# What NusA-Like Factor Asks of a Minibinder

The target is the NusA-like transcription termination signal-binding factor from Candidatus Bathyarchaeota archaeon.

Target sequence: MSRGEITPLDLEIARLLVSIENKYPMLQDVYFHRAVEANGLLAIFVRKGDSNKILSYGGKIIKFLENKTGKDIRILEYNTNERKFLEDLFAPLSVLTVNKIWLPDGSIETRVILKGRSGRRGLANIDALKEIAKKVRGTTLRIEFAD

Starting design, a 65-residue minibinder: EPIDLEELIRDPGAPPFVKMIARIALDLRRRMERGEPVSDRDRRLYEELMEDLREWQERARRRAQ

A model of the two together, with the target as the first chain:
């Protein structure tokens, strides 16, 4: 049975946002939906159009959240199509191609081709990104780089 | 300066993440009022959330003056 809609992680993030909303007034209009964590990566989902309100202020809000949580922060928009979700997830790398691969056992993988340097040193980061995609959209990603 | 959690949840001027905190605080309060078992950790959490809400409310009142 699901544990309900608001998790301890969601609450932690909400409390951090409350603690700084006076300093960063654009936060007062941000609709925070949920937080999802994997392997030191923390994905924060906000209403469509609100991501720029957090990313404003020269990244100071992001740095604050990173310092308080000890995790790498990614801001994503909630309830977007798959392409937008992947673009947010893999930013600042560009998403070149998104394909579906139907496997003989009936399962589907999503192939994502990224523009950017090969990410061998980011293996744990890539695993975290795949896990976020699995947790949030139920998708199994196959990630490739077009260097 | 008592906090009416239900009024806060409905306040269009309150940030959504403040309302999220208020909803959790209200749920905890209702559980305790019904006599449901609430852990010591959840009681402390309730106290912390109410403190966060009081501090926010004071800041919001100062902005309105």
């Amino acid at each position: 049975m699901s544990r309900g809609e608001i998790t301890p992680l969601d609450l932690e993030i909400a409390r951090l946002l409350v603690s700084i909303e006076n300093k960063y007034p654009m936060l007062q209009d941000v609709y925070f939906h949920r937080a999802v964590e994997a392997n030191g990566l923390l994905a924060i989902f906000v209403r469509k159009g609100d991501s720029n309100k957090i990313l404003s202020y020269g990244g100071k809000i992001i740095k604050f959240l990173e310092n308080k949580t000890g995790k790498d922060i990614r801001i994503l928009e909630y309830n977007t199509n798959e392409r937008k979700f992947l673009e947010d997830l893999f930013a600042p790398l560009s998403v070149l191609t998104v394909n579906k691969i139907w496997l003989p056992d009936g399962s589907i993988e999503t192939r994502v081709i990224l523009k950017g340097r090969s990410g061998r040193r980011g293996l744990a980061n890539i695993d975290a990104l795949k896990e976020i995609a699995k947790k949030v959209r139920g998708t199994t990603l196959r990630i490739e780089f077009a260097d | 300066e008592p906090i009416d959690l239900e009024e806060l949840i409905r306040d269009p001027g309150a940030p959504p993440f403040v309302k999220m905190i208020a909803r959790i605080a209200l749920d905890l309060r209702r559980r305790m009022e019904r006599g449901e078992p609430v852990s010591d950790r959840d009681r402390r959490l309730y106290e912390e959330l109410m403190e966060d809400l009081r501090e926010w409310q004071e800041r919001a009142r100062r902005r309105a003056q």

Everything that follows, structures and binding outcomes alike, was computed from models of the two chains together, not measured.

## 1. R63D

We begin near the end of the binder's helix 3. There, Arg63 formed a salt bridge with the target's Glu21 and a hydrogen bond to its Asn22. The substitution put aspartate in its place.

Predicted binding was far weaker, so the starting design remained the current lead. Asp63 made only slight contact with Asn22, and the neighboring binder residue Arg59 lost its own salt bridge with Glu21. The likely reason is charge: an acid replaced a base beside an acidic target residue.

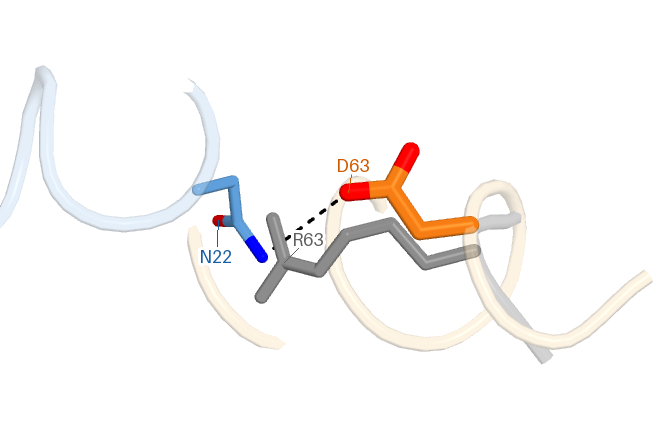
Close-up of R63D, with the old side chain in gray, the new one in orange and the target's Asn22 in blue; the old binder is laid onto the new pose. Throughout, dashed lines are the polar contacts of just the one model drawn; the text follows the consensus of the predictions, so the two can differ.

## 2. I24V/R29Q

Both substitutions fell in the binder's helix 2. Ile24 packed against the target's Ile6 and Leu11, while Arg29 had no steady contact with the target. Valine and glutamine replaced them.

This design outperformed the starting one in silico and became the current lead, carrying both substitutions forward. Val24 kept the contacts with Ile6 and Leu11, and the binder's Phe17 gained one with the target's Phe32. Valine is smaller but still greasy, which probably suits this spot. The contacts don't show how much either substitution contributed.

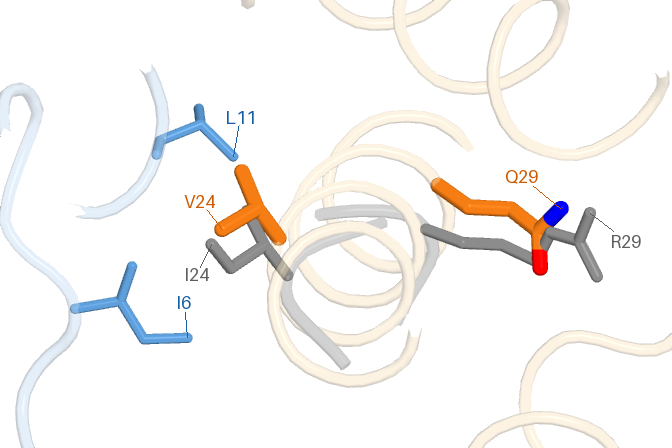
Close-up of I24V/R29Q with the target's Ile6 and Leu11.

## 3. R23A/L49R

Here one substitution fell in each of two helices. Arg23, in helix 2, just brushed the target's Ile6. Leu49, in helix 3, packed against Leu11 and the target's Arg15. They became alanine and arginine.

The design ranked far worse than the current lead, which stayed in place. The binder settled in a different pose, with Ala23 against the target's Gly58 and Arg49 without a steady partner. Placing a positive charge where leucine had sat near Arg15 may have hurt, but with two substitutions and a shifted pose, the blame can't be assigned.

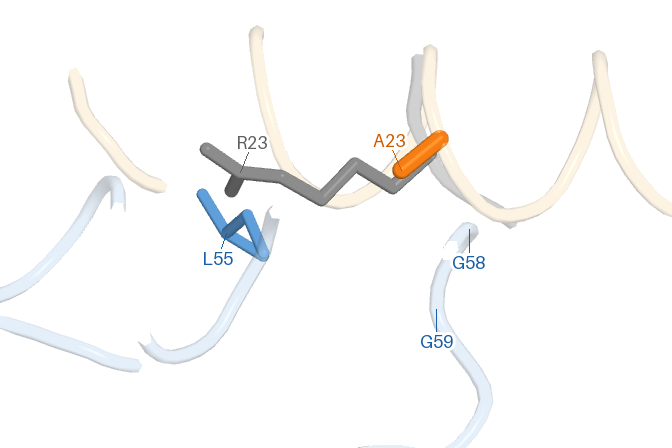
Close-up of R23A with the target's Leu55, Gly58 and Gly59; the old binder is laid onto the new pose.

## 4. M20I

Met20 sits in helix 2, and in the current lead it packed against the target's Ile6, Asp10 and Phe32. Isoleucine took its place, trading a long, flexible side chain for a branched one.

Predicted binding was about equal, and the lead was unchanged. Ile20 kept Ile6 and Phe32, gave up Asp10, and reached Leu11 and Ala14. The binder's Trp56 also picked up the target's Val18. Both side chains are hydrophobic and of similar bulk, which probably explains the tie.

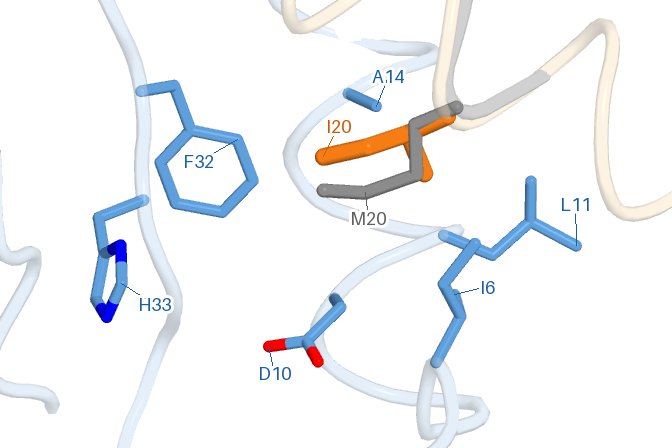
Close-up of M20I with the target's Ile6, Asp10, Leu11, Ala14, Phe32 and His33.

## 5. V18P

Two residues share a number here. The binder's Val18, near the start of helix 2, lightly touched the target's own Val18. The substitution made the binder's residue a proline.

The design ranked level with the current lead and did not replace it. Pro18 packed more firmly on the target's Val18, and the binder's Pro15 gained a contact with Glu21. Against that, Trp56 lost its contact with Glu21 and Arg59 its salt bridge there. These gains and losses may have offset one another.

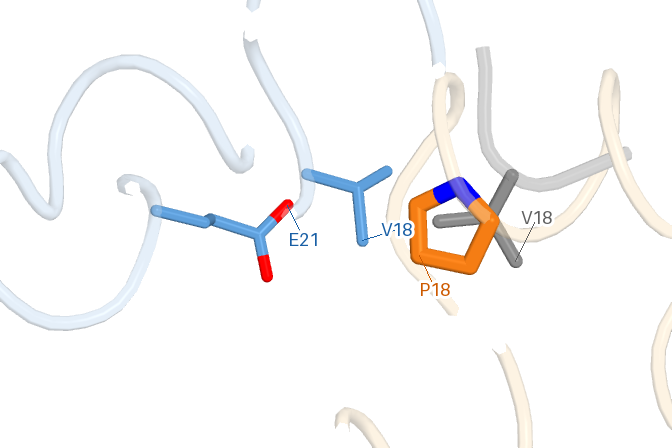
Close-up of V18P with the target's Val18 and Glu21.

## 6. L49S

This design returned to position 49 in helix 3, this time with no second substitution. Leu49 in the lead packed against the target's Leu11 and Arg15. Serine, small and polar, replaced it.

In silico, the design fell far short of the current lead, which was kept. Ser49 had no steady contact with the target. The binder's Ile21 picked up Leu11, but Phe17 lost Phe32. The simplest inference is that a short polar side chain could not fill the space leucine had occupied against Leu11.

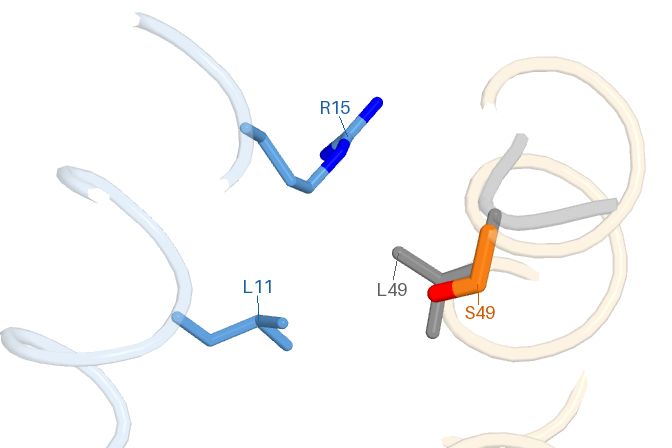
Close-up of L49S with the target's Leu11 and Arg15.

## 7. F17S/W56Y

Phe17, in helix 2, had the broadest set of contacts in the lead: the target's Ala14, Leu17, Val18, Glu21, Leu27 and Phe32. Trp56, in helix 3, packed against Glu21. Serine replaced the first and tyrosine the second.

Predicted binding was weaker, and the lead held. Ser17 kept only Ala14, whereas Tyr56 still packed against Glu21. Losing a large aromatic side chain from a mostly hydrophobic patch is the likelier cause, though the two substitutions were never separated.

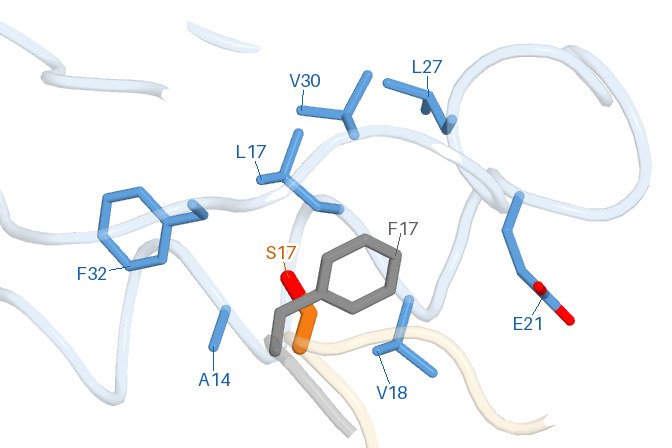
Close-up of F17S with the target's Ala14, Leu17, Val18, Glu21, Leu27, Val30 and Phe32.

## 8. P16A

Pro16 stands at the start of helix 2, where in the lead it packed against the target's Tyr31. Alanine replaced it.

The design ranked better than the current lead and took over that role, so P16A joined I24V and R29Q. Ala16 still packed against Tyr31, and the binder's Met20 gained Ala14. The contacts changed little and don't fully explain the gain. Alanine suits helices better than proline does, so an easier helix start may have helped.

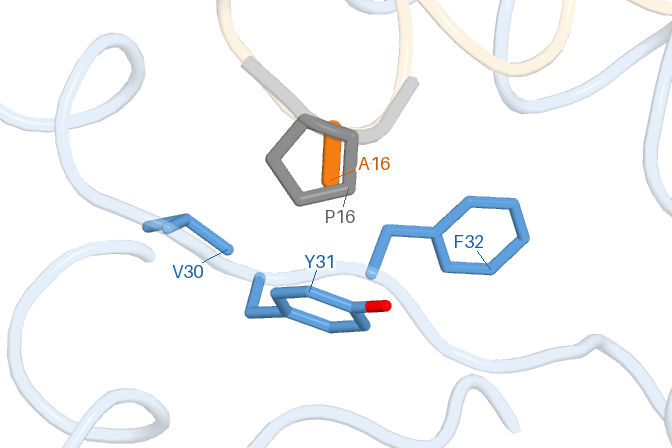
Close-up of P16A with the target's Val30, Tyr31 and Phe32.

## 9. M20I/E36D

Isoleucine came back at position 20, now in the new lead, where Met20 packed against the target's Ile6, Asp10, Ala14 and Phe32. With it came aspartate for Glu36, a loop residue with no steady contact with the target.

There was no real difference in predicted binding, and the lead stood. Ile20 held on to Ile6, Ala14 and Phe32 but lost Asp10, and Asp36 remained without a partner. One hydrophobic side chain had again stood in for another, and the loop residue kept its negative charge.

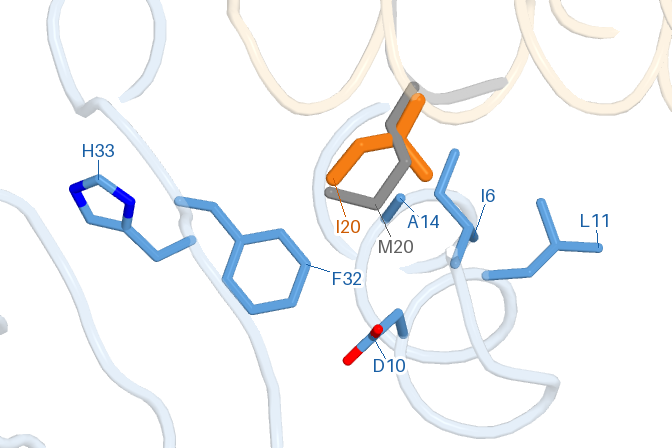
Close-up of M20I with the target's Ile6, Asp10, Leu11, Ala14, Phe32 and His33.

## 10. A16G/R59H

Ala16 packed against the target's Tyr31. Arg59, in helix 3, did more: its side chain hydrogen-bonded to the backbone of the target's Val18, formed a salt bridge with Glu21 and packed against Asn22. Glycine and histidine replaced them.

This design ranked far worse than the current lead, which remained. Gly16 made only faint contact with Val30 and Tyr31. His59 kept Asn22 but lost both the hydrogen bond and the salt bridge, and the binder's Arg63 lost its hydrogen bond to Asn22. Histidine is shorter than arginine and often uncharged, a plausible cause, but glycine's share is unknown.

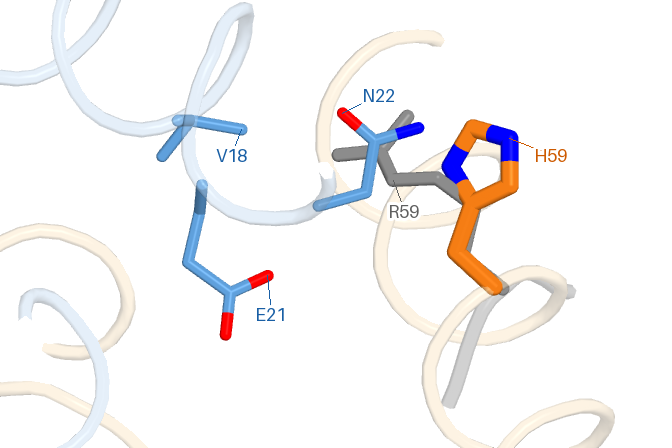
Close-up of R59H with the target's Val18, Glu21 and Asn22.

## 11. L45V/D52Q

Both positions lie in helix 3. Leu45 packed against the target's Leu11, and Asp52 formed a salt bridge with Arg15. Valine and glutamine took over.

The predictions put this design level with the current lead, which did not change. Val45 lost its steady contact. Gln52 gave up the salt bridge but hydrogen-bonded to both the side chain and the backbone of Arg15, and also packed against Val18. Those polar contacts may have made up for the lost charge pair.

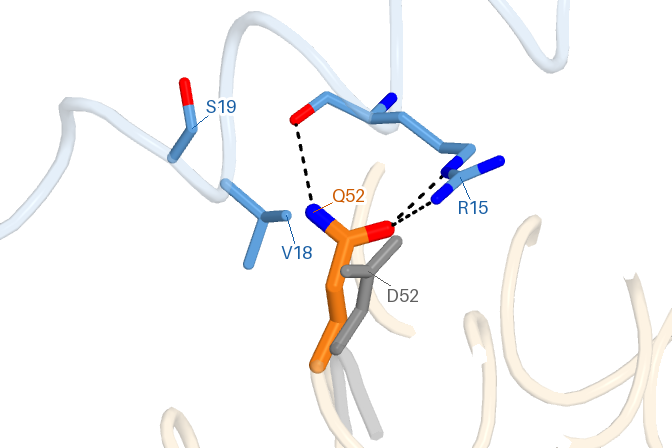
Close-up of D52Q with the target's Arg15, Val18 and Ser19.

## 12. R63N

Position 63 came up again, with Arg63 still bridging to the target's Glu21 and hydrogen-bonding to Asn22. This time the replacement was asparagine, which is polar but uncharged.

Predicted binding was weaker than the lead's, so Arg63 stayed. Asn63 found no steady contact, and the binder's Trp56 also lost Glu21. Asparagine is shorter than arginine and has no positive charge to offer Glu21, which probably accounts for the drop.

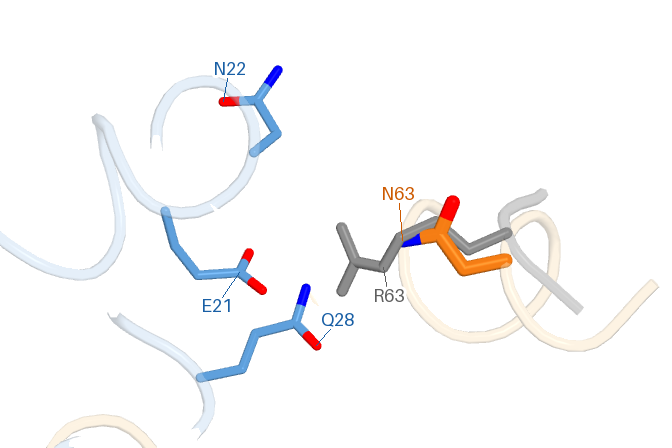
Close-up of R63N with the target's Glu21, Asn22 and Gln28.

## 13. I3V/R23V

Ile3 lies in a loop and had no steady contact with the target. Arg23, in helix 2, packed against Ile6. Both became valine.

The design ranked about the same as the current lead, which was retained. Val3 still had no partner, and Val23 still packed against Ile6. Since the target residue here is hydrophobic, a greasy side chain could plausibly replace arginine's contact without needing its charge.

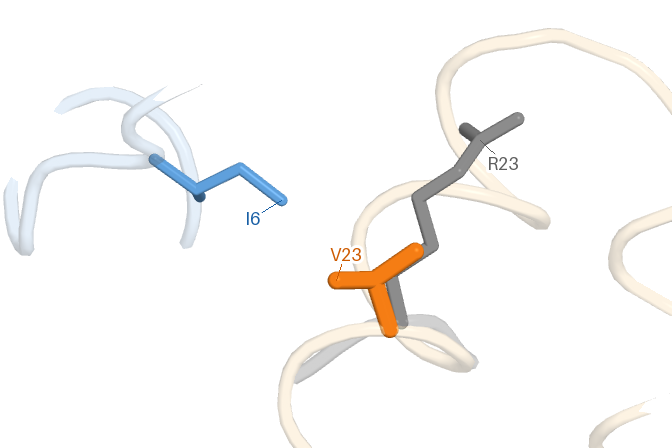
Close-up of R23V with the target's Ile6.

## 14. E48R

In helix 3, the binder's Glu48 formed a salt bridge with the target's Arg15. Arginine replaced it, reversing the charge.

Predicted binding was essentially unchanged, and so was the lead. Arg48 now sat close to Arg15, like charge near like, which would ordinarily be unfavorable. The contacts don't explain the tie. The binder's Asp52 kept its salt bridge with Arg15, which may have softened the effect.

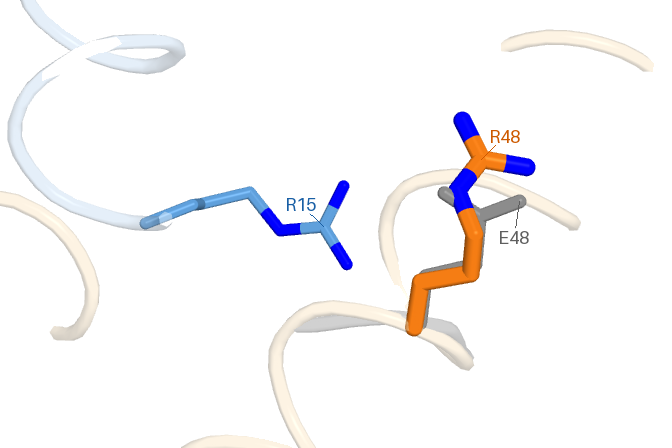
Close-up of E48R with the target's Arg15.

## 15. I21V/R54A

Ile21, in helix 2, packed against the target's Ala14, Arg15 and Val18. Arg54, in helix 3, had no steady contact with the target. Valine and alanine replaced them.

This design neither outperformed nor underperformed the current lead in any meaningful way, and the lead stayed. Val21 kept Ala14 and Arg15 but lost Val18, and the binder's Arg23 lost Ile6. Valine is only slightly smaller than isoleucine and equally nonpolar, so a small effect is reasonable.

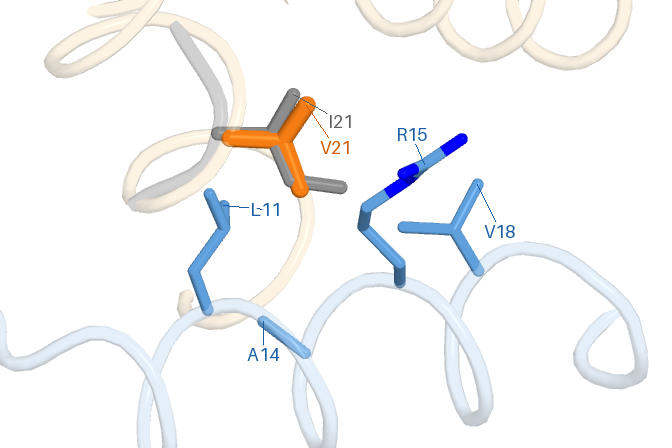
Close-up of I21V with the target's Leu11, Ala14, Arg15 and Val18.

## 16. I21V/P37D

Valine appeared at position 21 again, replacing the same isoleucine and its contacts with Ala14, Arg15 and Val18. Its companion was aspartate for Pro37, a loop residue without a steady target contact.

Once more the design ranked about level with the current lead, which was not replaced. Val21 kept Ala14 and Arg15 and lost Val18, while Asp37 touched nothing steadily. The shared nonpolar character of isoleucine and valine again seems the simplest explanation.

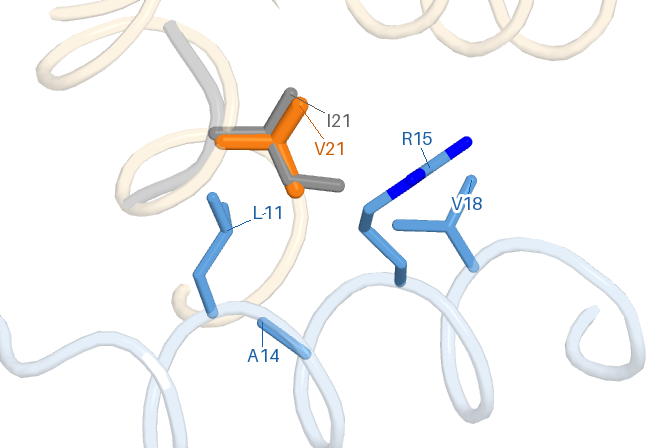
Close-up of I21V with the target's Leu11, Ala14, Arg15 and Val18.

## 17. F17M/R59Q

Two well-connected binder residues changed together. Phe17 packed against the target's Ala14, Leu17, Val18, Glu21, Leu27 and Phe32. Arg59 held the backbone of Val18, Glu21 and Asn22. They became methionine and glutamine.

The design underperformed the current lead in silico, and the lead stood. Met17 kept Ala14, Leu17, Leu27 and Phe32 and added Val30, but lost Val18 and Glu21. Gln59 kept only Asn22. Without arginine's positive charge, the salt bridge with Glu21 was gone, a likely contributor, though the two effects can't be separated.

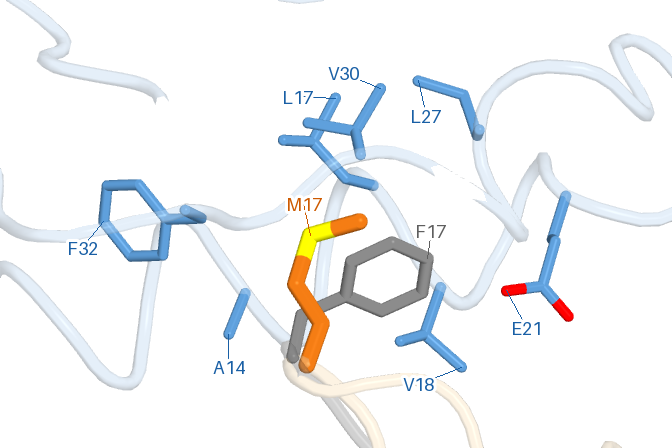
Close-up of F17M with the target's Ala14, Leu17, Val18, Glu21, Leu27, Val30 and Phe32.

## The best design

The overall best was the lead carrying P16A, I24V and R29Q, and its predicted binding was far stronger than the starting design's.

Final sequence: EPIDLEELIRDPGAPAFVKMIARVALDLQRRMERGEPVSDRDRRLYEELMEDLREWQERARRRAQ

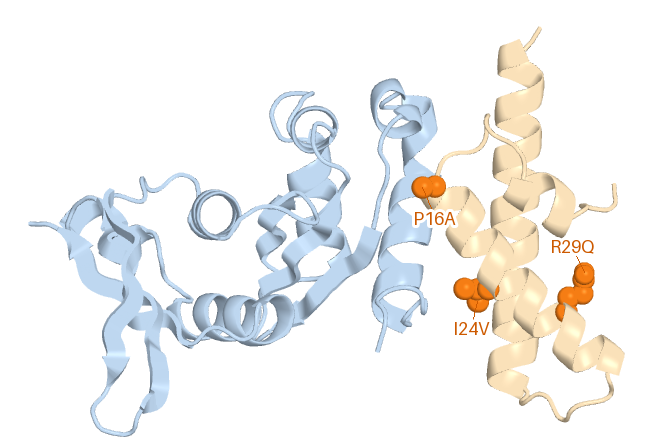
The whole final complex, with the target in pale blue, the binder in pale orange and the side chains that differ from the start as orange spheres.

## What this target wants from a binder

The predictions favor a hydrophobic face on helix 2 and a mixed one on helix 3. Leu49 mattered clearly: serine alone there was costly, so a sizeable greasy side chain belongs against the target's Leu11. Phe17 looks important too, since both replacements ranked worse, though each came with a second substitution. Positions 20, 21 and 24 need to stay hydrophobic, but the exact shape seems flexible, with isoleucine tolerated at 20 and valine at 21 and 24.

Near the target's Glu21, the predictions favor positive charge. Arg63 is the best supported case, with asparagine worse and aspartate far worse. Arg59 probably belongs with it, although its replacements were never tried alone. Around the target's Arg15, the demands looked looser: reversing the charge at 48 made little difference, and glutamine at 52 was tolerated alongside L45V.

At position 16, alanine is favored over proline; glycine there appeared only in a poor pairing. What to avoid, then, is an acid at 63, a small polar residue at 49, and giving up the aromatic at 17 or the arginine at 59 without testing each change on its own.